# Designing a nanobody against an armadillo repeat protein

The target is a eukaryotic armadillo/beta-catenin repeat family protein, possibly just one domain of it.

Target sequence: MGDNLMQQSVSLLQVKDPLFKRMGASRLARFAIDDERRMKIVEIGGAQHLLNMLESARDDRTRKEALKALFAISKSGQDSNLSAN

Starting nanobody, numbered sequentially like the target: DVQLVESGGGLVNPGGSLRLSCAASGRTSSIILMGWFRQAPGKEREFVVAISSRGSTADAVSLEGRFTISRDNAKNTVYLQINSLRPEDTAVYYCASNTSEDSAGGFLFGEADYWGQGTLVTVSS

The predicted pose of the binder on its target:
């Protein structure tokens, strides 16, 4: 259930259309609610694909979505006030 | 500003095929994404397939390619082709569209700008 949507989100990062990449990144950011989920995203290659998305992005919206998702899955010192994000 | 009307639902036998239509009207030139969701009795609404204004498509990996989206730009209509129908495909099928780039990232969550009323597909046992 959640694993299907996580895999779906990572597969969207690999579609060339930046709209689908942004859809995938946004979903991964929302999945990254605890360390277990964050580790699973990294395990299935989500961090690598998000880095590829960031590197290949040609517009600011796509860069922002990739960065938001990368911060969400790598958070540690980023939860100074509202840790749920 | 955009209206979506689904049609083509009905009762079908297992193993059959069905084509659903979604006609868009209003400010259709602003549509950047269209797609299909479904909601089976007692379940959450789930993503089925989408097509972007550039013609790229993405489908739910769990549906194993049985669902195909296509578009007729002259009619502002997208189609959902459902093959090898199974009883678990029984659901209300919704057409959805997105005209805002700000909300495009949430489409998989059902955060579409516009929704149709749905069309019921029933696969007999």
């Amino acid at each position: 259930m959640g694993d299907n949507l996580m895999q779906q989100s990572v597969s969207l990062l690999q579609v060339k259309d930046p709209l689908f990449k942004r859809m995938g990144a946004s979903r991964l950011a929302r999945f990254a609610i605890d360390d277990e989920r964050r580790m699973k995203i990294v395990e299935i290659g989500g961090a690598q694909h998000l880095l590829n998305m960031l590197e290949s992005a040609r517009d600011d919206r796509t860069r922002k979505e990739a960065l938001k998702a990368l911060f969400a899955i790598s958070k540690s010192g980023q939860d100074s006030n509202l840790s749920a994000n | 500003d955009v209206q979506l009307v689904e049609s083509g639902g009905g009762l079908v036998n297992p193993g059959g095929s069905l084509r659903l239509s979604c006609a868009a009207s209003g400010r259709t030139s602003s549509i950047i994404l269209m797609g299909w969701f479904r909601q089976a009795p007692g379940k959450e609404r789930e993503f089925v397939v989408a097509i972007s204004s550039r013609g790229s498509t993405a489908d739910a990996v769990s549906l194993e390619g049985r669902f195909t989206i296509s578009r007729d730009n002259a009619k502002n209509t997208v189609y959902l082709q459902i093959n090898s129908l199974r009883p678990e495909d029984t659901a209300v099928y919704y057409c959805a569209s997105n005209t805002s780039e700000d909300s495009a990232g949430g489409f998989l969550f059902g955060e579409a700008d516009y929704w149709g009323q749905g069309t019921l597909v029933t696969v007999s046992s």

All structures and binding effects described here are computed predictions, and none has been measured.

## Design 1

Q: Is predicted binding lower or higher after the binder mutation G105L?

A: Higher. In CDR3, glycine only grazes the target's M23, S26 and R27, whereas leucine rests against its R22 and S26. The added side chain probably covers helix surface that glycine leaves bare. Elsewhere, binder V61 settles against target Q8, and binder D102 loses its salt bridge to target R61. This design becomes the reference, the best so far and the base for further mutations.

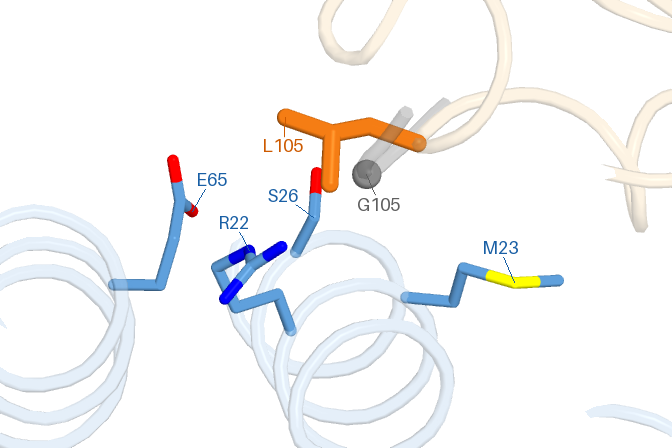
G105L near target R22, M23, S26 and E65, with the old residue gray, the new one orange and the target's residues blue. In every panel, a dashed line is a polar contact in that particular model; some don't hold up in repeat predictions, and the text doesn't count them.

## Design 2

Q: Does F109Y confer improved recognition of the target in the model?

A: No; predicted recognition is essentially unaffected. Either ring at this CDR3 position lies against the target's R27 and R30. The tyrosine adds a hydrogen bond to R30, which may do little more than replace one with water. The reference keeps F109.

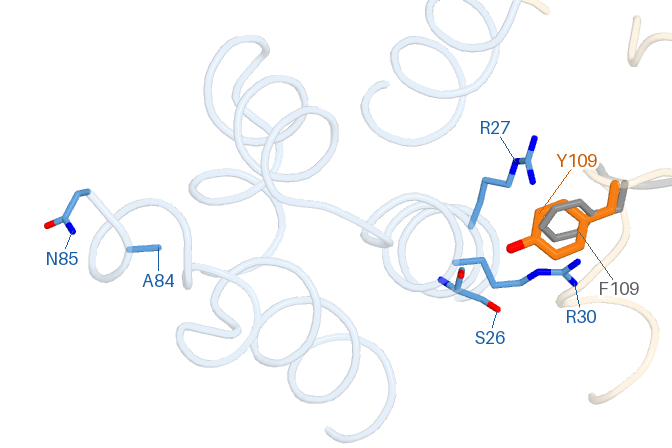
F109Y beside target S26, R27 and R30.

## Design 3

Q: Up, down or flat: how do S56G and L105S together affect predicted binding?

A: Down. In CDR2, glycine gives up the serine's hydrogen bond to target D17 and its close fit against D17 and F20. In CDR3, S105 trades leucine's packing for a backbone hydrogen bond to target S26. Binder D59 and V61 also lose their backbone hydrogen bonds to target Q8, although binder D102 regains its salt bridge. Either mutation could be responsible, and neither is kept.

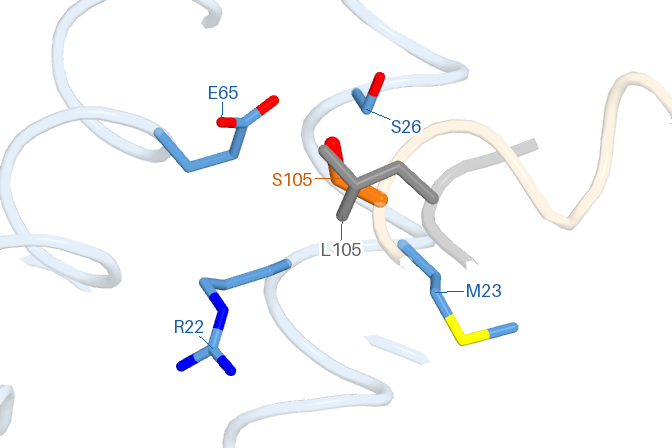
L105S near target R22, M23, S26 and E65.

## Design 4

Q: Is the modelled binding lower or higher after S52G?

A: Neither; essentially the same. This CDR2 serine hydrogen-bonds to target D17 and leans on F20, while glycine only brushes F20. Contacts from binder L33 to target L19 and from binder V61's backbone to target Q8 also go. The contacts do not explain why these losses cost so little. S52 stays.

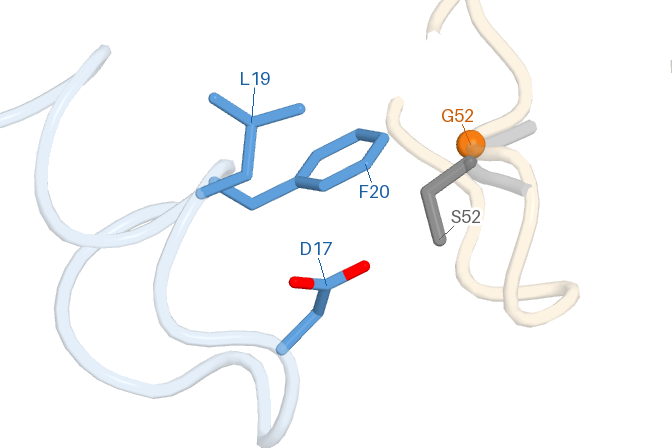
S52G beside target D17, L19 and F20.

## Design 5

Q: Are L105I and L108N together predicted to improve recognition?

A: No, predicted recognition worsens. In CDR3, I105 only skims the target's R22 and S26. N108 leaves the target's Q8 and L12 for M23 and R27, forming a backbone hydrogen bond to R27. The binder also loses its backbone bonds to target Q8, and its L33 parts from target M23. Poorer hydrophobic packing is a plausible cause, but the two mutations cannot be separated. Both leucines remain.

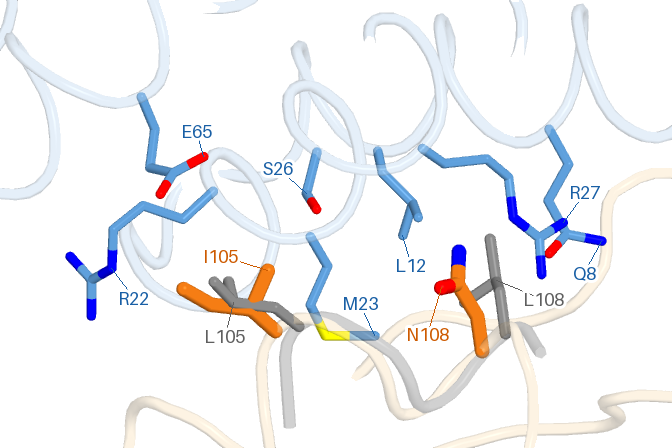
L105I and L108N among target Q8, L12, R22, M23, S26 and R27.

## Design 6

Q: Does F107V send computed binding up, down or nowhere?

A: Down. Both side chains at this CDR3 position touch target M23, but neighboring contacts shift. Binder L33 leaves target L19, binder A50 leaves target F20, and binder V61 loses its backbone bond to target Q8. Gains from binder D102 to target R61 and from binder L108 to target R27 apparently fail to compensate. The large ring may brace the surrounding interface. F107 is retained.

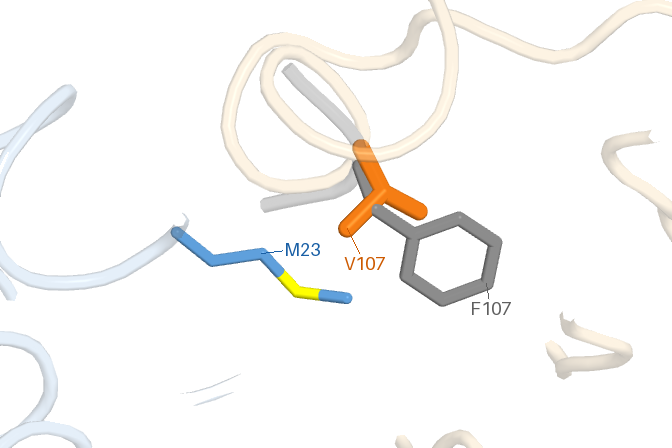
F107V next to target M23.

## Design 7

Q: Is binding expected to be lower or higher after E111D?

A: Neither; about the same. The CDR3 glutamate forms a salt bridge with target R30, while the shorter aspartate makes no lasting contact with the target. Binder D102 regains its salt bridge to target R61, which might offset the loss, or the R30 pairing from here may be worth little. The reference is unchanged.

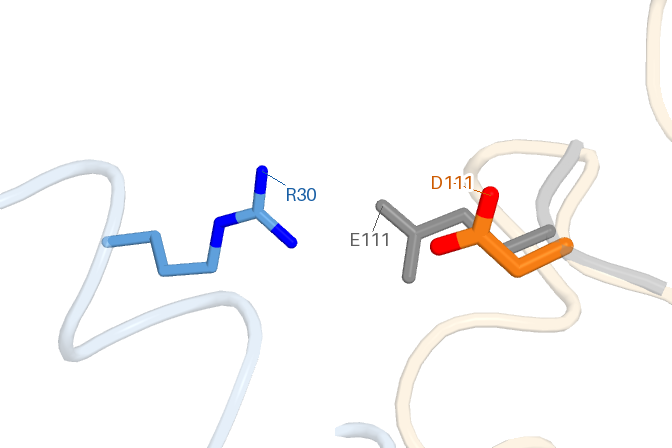
E111D with target R30.

## Design 8

Q: Does R54K improve predicted recognition?

A: No; predicted recognition holds steady. Arginine and lysine at this CDR2 position both sit at the fringe of the target's D17 and P18. The swap preserves the positive charge and has little contact to disturb. R54 stays.

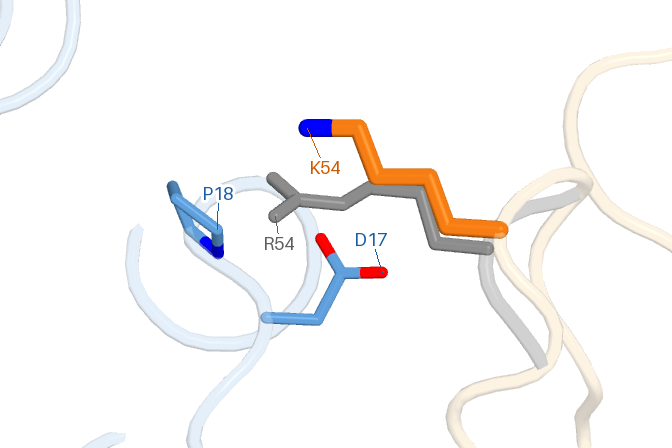
R54K near target D17 and P18.

## Design 9

Q: Up, down or flat: what does L105Y do to modelled binding?

A: Flat. Tyrosine keeps leucine's contacts with target R22 and S26 and extends to M23 and E65. Meanwhile, binder E101 replaces binder L33 against target L19. The site seems to accept a ring, but leucine may already cover the surface that matters. The reference keeps L105.

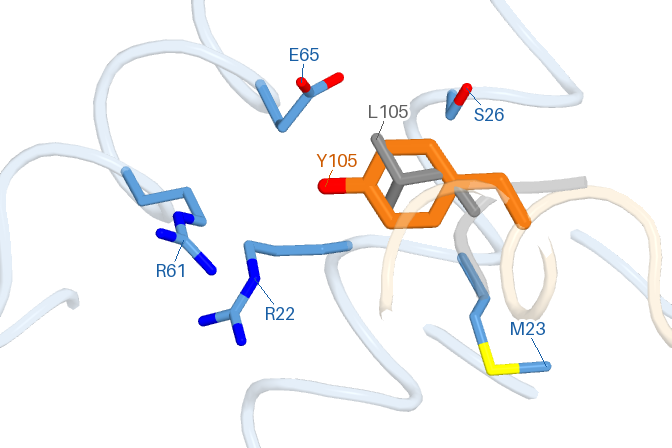
L105Y among target R22, M23, S26, R61 and E65.

## Design 10

Q: Is predicted binding lower or higher with I32T?

A: Neither; essentially unchanged. Both of these beta-branched residues make only glancing contact with target L19 from CDR1. Around them, binder R54 gains a salt bridge to target D17, and binder E101 and A104 meet target L19. Packing is lost from binder L33, E101 and L105 to target L19, R61 and S26, respectively. These shifts may cancel out. I32 remains.

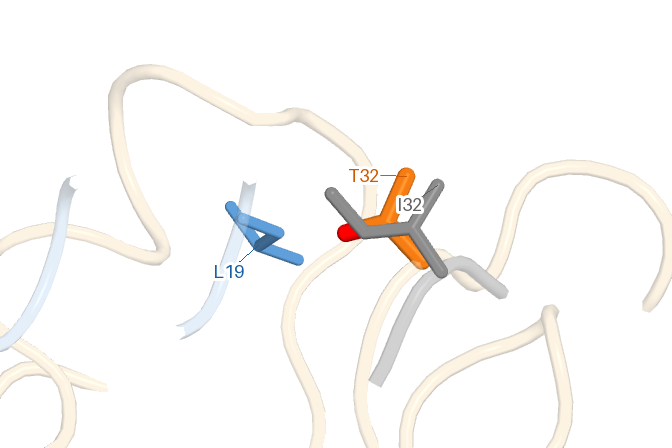
I32T beside target L19.

## Design 11

Q: Do S56I and E101H together improve recognition in the model?

A: Yes, predicted recognition improves. In CDR2, I56 lies against target D17 but lacks the serine's hydrogen bond to it and its contact with F20. In CDR3, H101 replaces glutamate's salt bridges to target R22 and R61 with a hydrogen bond to R22, while still resting on R61. The contacts offer no clear reason for the gain, and neither mutation can be credited alone. Both enter the new reference.

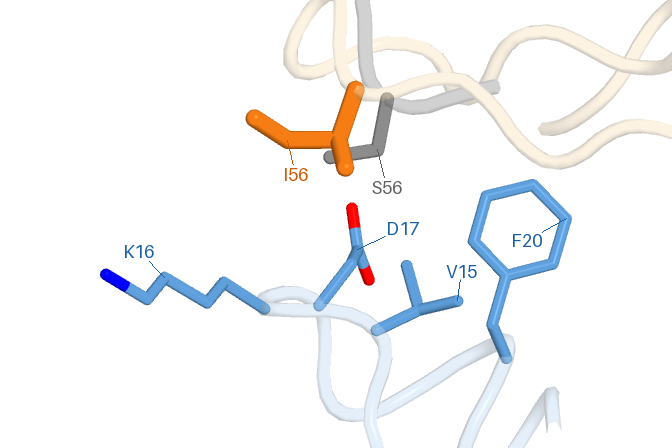
S56I near target V15, K16, D17 and F20.

## Design 12

Q: Does L105G move predicted binding up or down, or leave it flat?

A: Down, and by a large margin. Leucine in the current reference nestles against the target's R22, S26 and E65, whereas glycine scarcely reaches M23 and S26. This reversal of the first mutation supports the idea that the patch needs a substantial side chain over it. L105 stays.

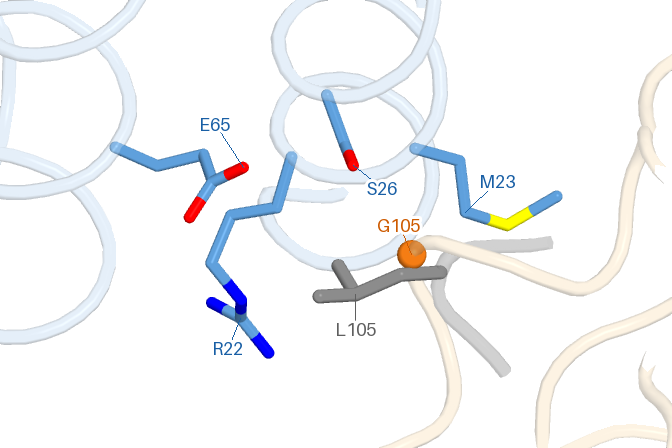
L105G near target R22, M23, S26 and E65.

## Design 13

Q: Is computed binding lower or higher after F109E?

A: Higher. Glutamate preserves phenylalanine's packing against target R27 and adds salt bridges to R27 and R30, while binder E111 gives up its own bridge to R30. Since tyrosine's neutral hydrogen bond made no difference here, a negative charge placed by these arginines is the likely benefit. This design becomes the reference.

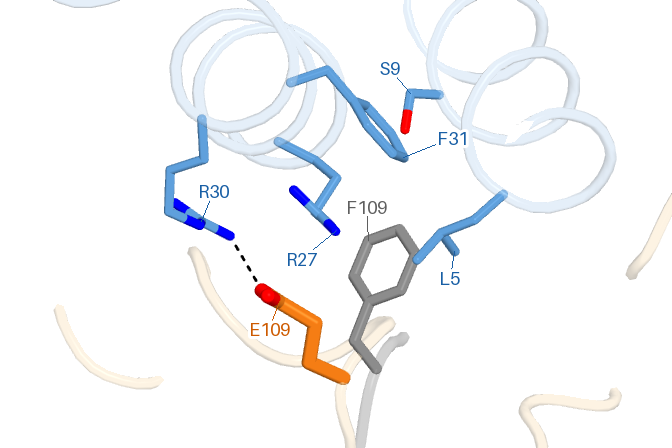
F109E with target R27 and R30, along with L5, S9 and F31.

## Design 14

Q: Is I32A expected to improve recognition?

A: No, predicted recognition worsens sharply. In the current reference, I32 sits against target L19. With alanine, the binder cannot be placed reliably on the target, so its contacts are unknown. Threonine was tolerated in an earlier reference, which suggests that some bulk or beta-branching helps shape CDR1 or support its contact with the target. I32 is kept.

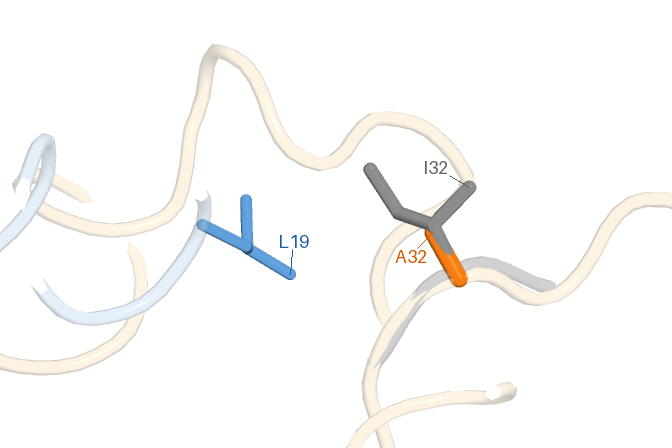
I32A near target L19, with the variant laid onto the earlier design's pose.

## Design 15

Q: Up, down or flat: how does D59L affect predicted binding?

A: Down. The backbone of this CDR2 aspartate hydrogen-bonds to target Q8, while leucine hardly meets Q8. Binder I56 gains contact with target F20, apparently too little to compensate. Because the lost bond comes from the backbone, the side chain probably acts indirectly, by positioning this stretch of the binder. D59 remains.

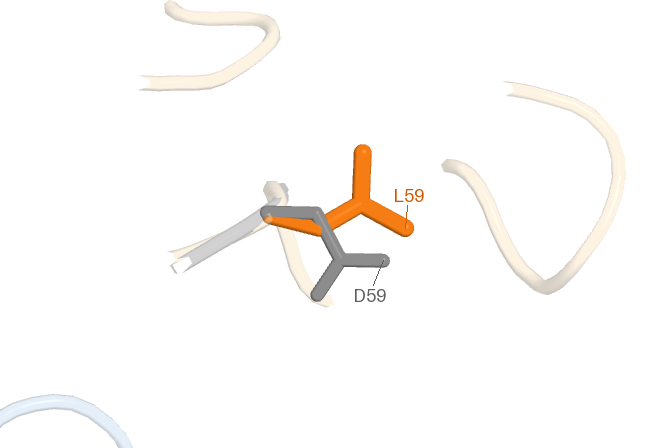
The binder mutation D59L, with no target residue close enough to be drawn.

## Design 16

Q: Is modelled binding lower or higher after L108Y?

A: Lower. Leucine fits among the target's L5, Q8, L12 and M23. Tyrosine keeps L5, Q8 and L12, exchanges M23 for R27 and hydrogen-bonds to S9. This largely hydrophobic site seems to suit a compact aliphatic side chain better than a long ring with a polar tip. The reference keeps L108.

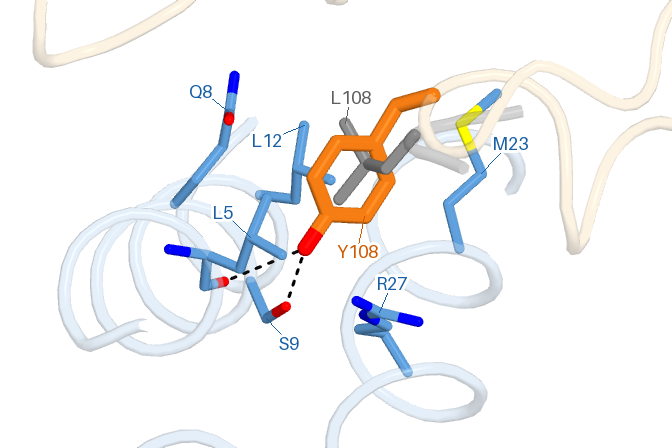
L108Y among target L5, Q8, S9, L12, M23 and R27.

## What the predictions favor

The best design overall is design 13, which carries S56I, E101H, G105L and F109E. Its predicted binding is far better than the starting nanobody's, and its interface is modelled with confidence.

Final sequence: DVQLVESGGGLVNPGGSLRLSCAASGRTSSIILMGWFRQAPGKEREFVVAISSRGITADAVSLEGRFTISRDNAKNTVYLQINSLRPEDTAVYYCASNTSHDSALGFLEGEADYWGQGTLVTVSS

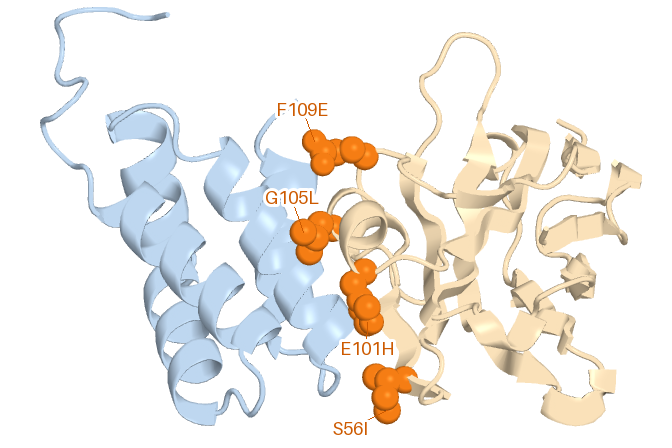
The final complex, with the target pale blue, the binder pale orange and the side chains that differ from the start as orange spheres.

The predictions favor hydrophobic cover for the target's helices, led by CDR3. Binder position 105 wants leucine, or comparably tyrosine, over target R22, S26 and E65. Position 107 prefers phenylalanine against target M23, and position 108 prefers leucine among target L5, Q8, L12 and M23. Binder I32 and L33 cover target L19, while binder L33, A50, S52 and A58 surround target F20.

Among polar contacts, the predictions favor glutamate at binder position 109, facing target R27 and R30, and aspartate at 59, whose backbone joins that of binder V61 in bonding to target Q8. Binder I56 and H101 are favored as a pair, with their separate contributions unknown. The binder tolerates S52G, R54K and E111D.

The changes to avoid are glycine at 105 and alanine at 32 above all, followed by valine at 107, tyrosine at 108 and leucine at 59. An extra hydrogen bond alone is no assurance of better predicted binding: this target appears to reward side chains whose size and charge match the surface beneath them.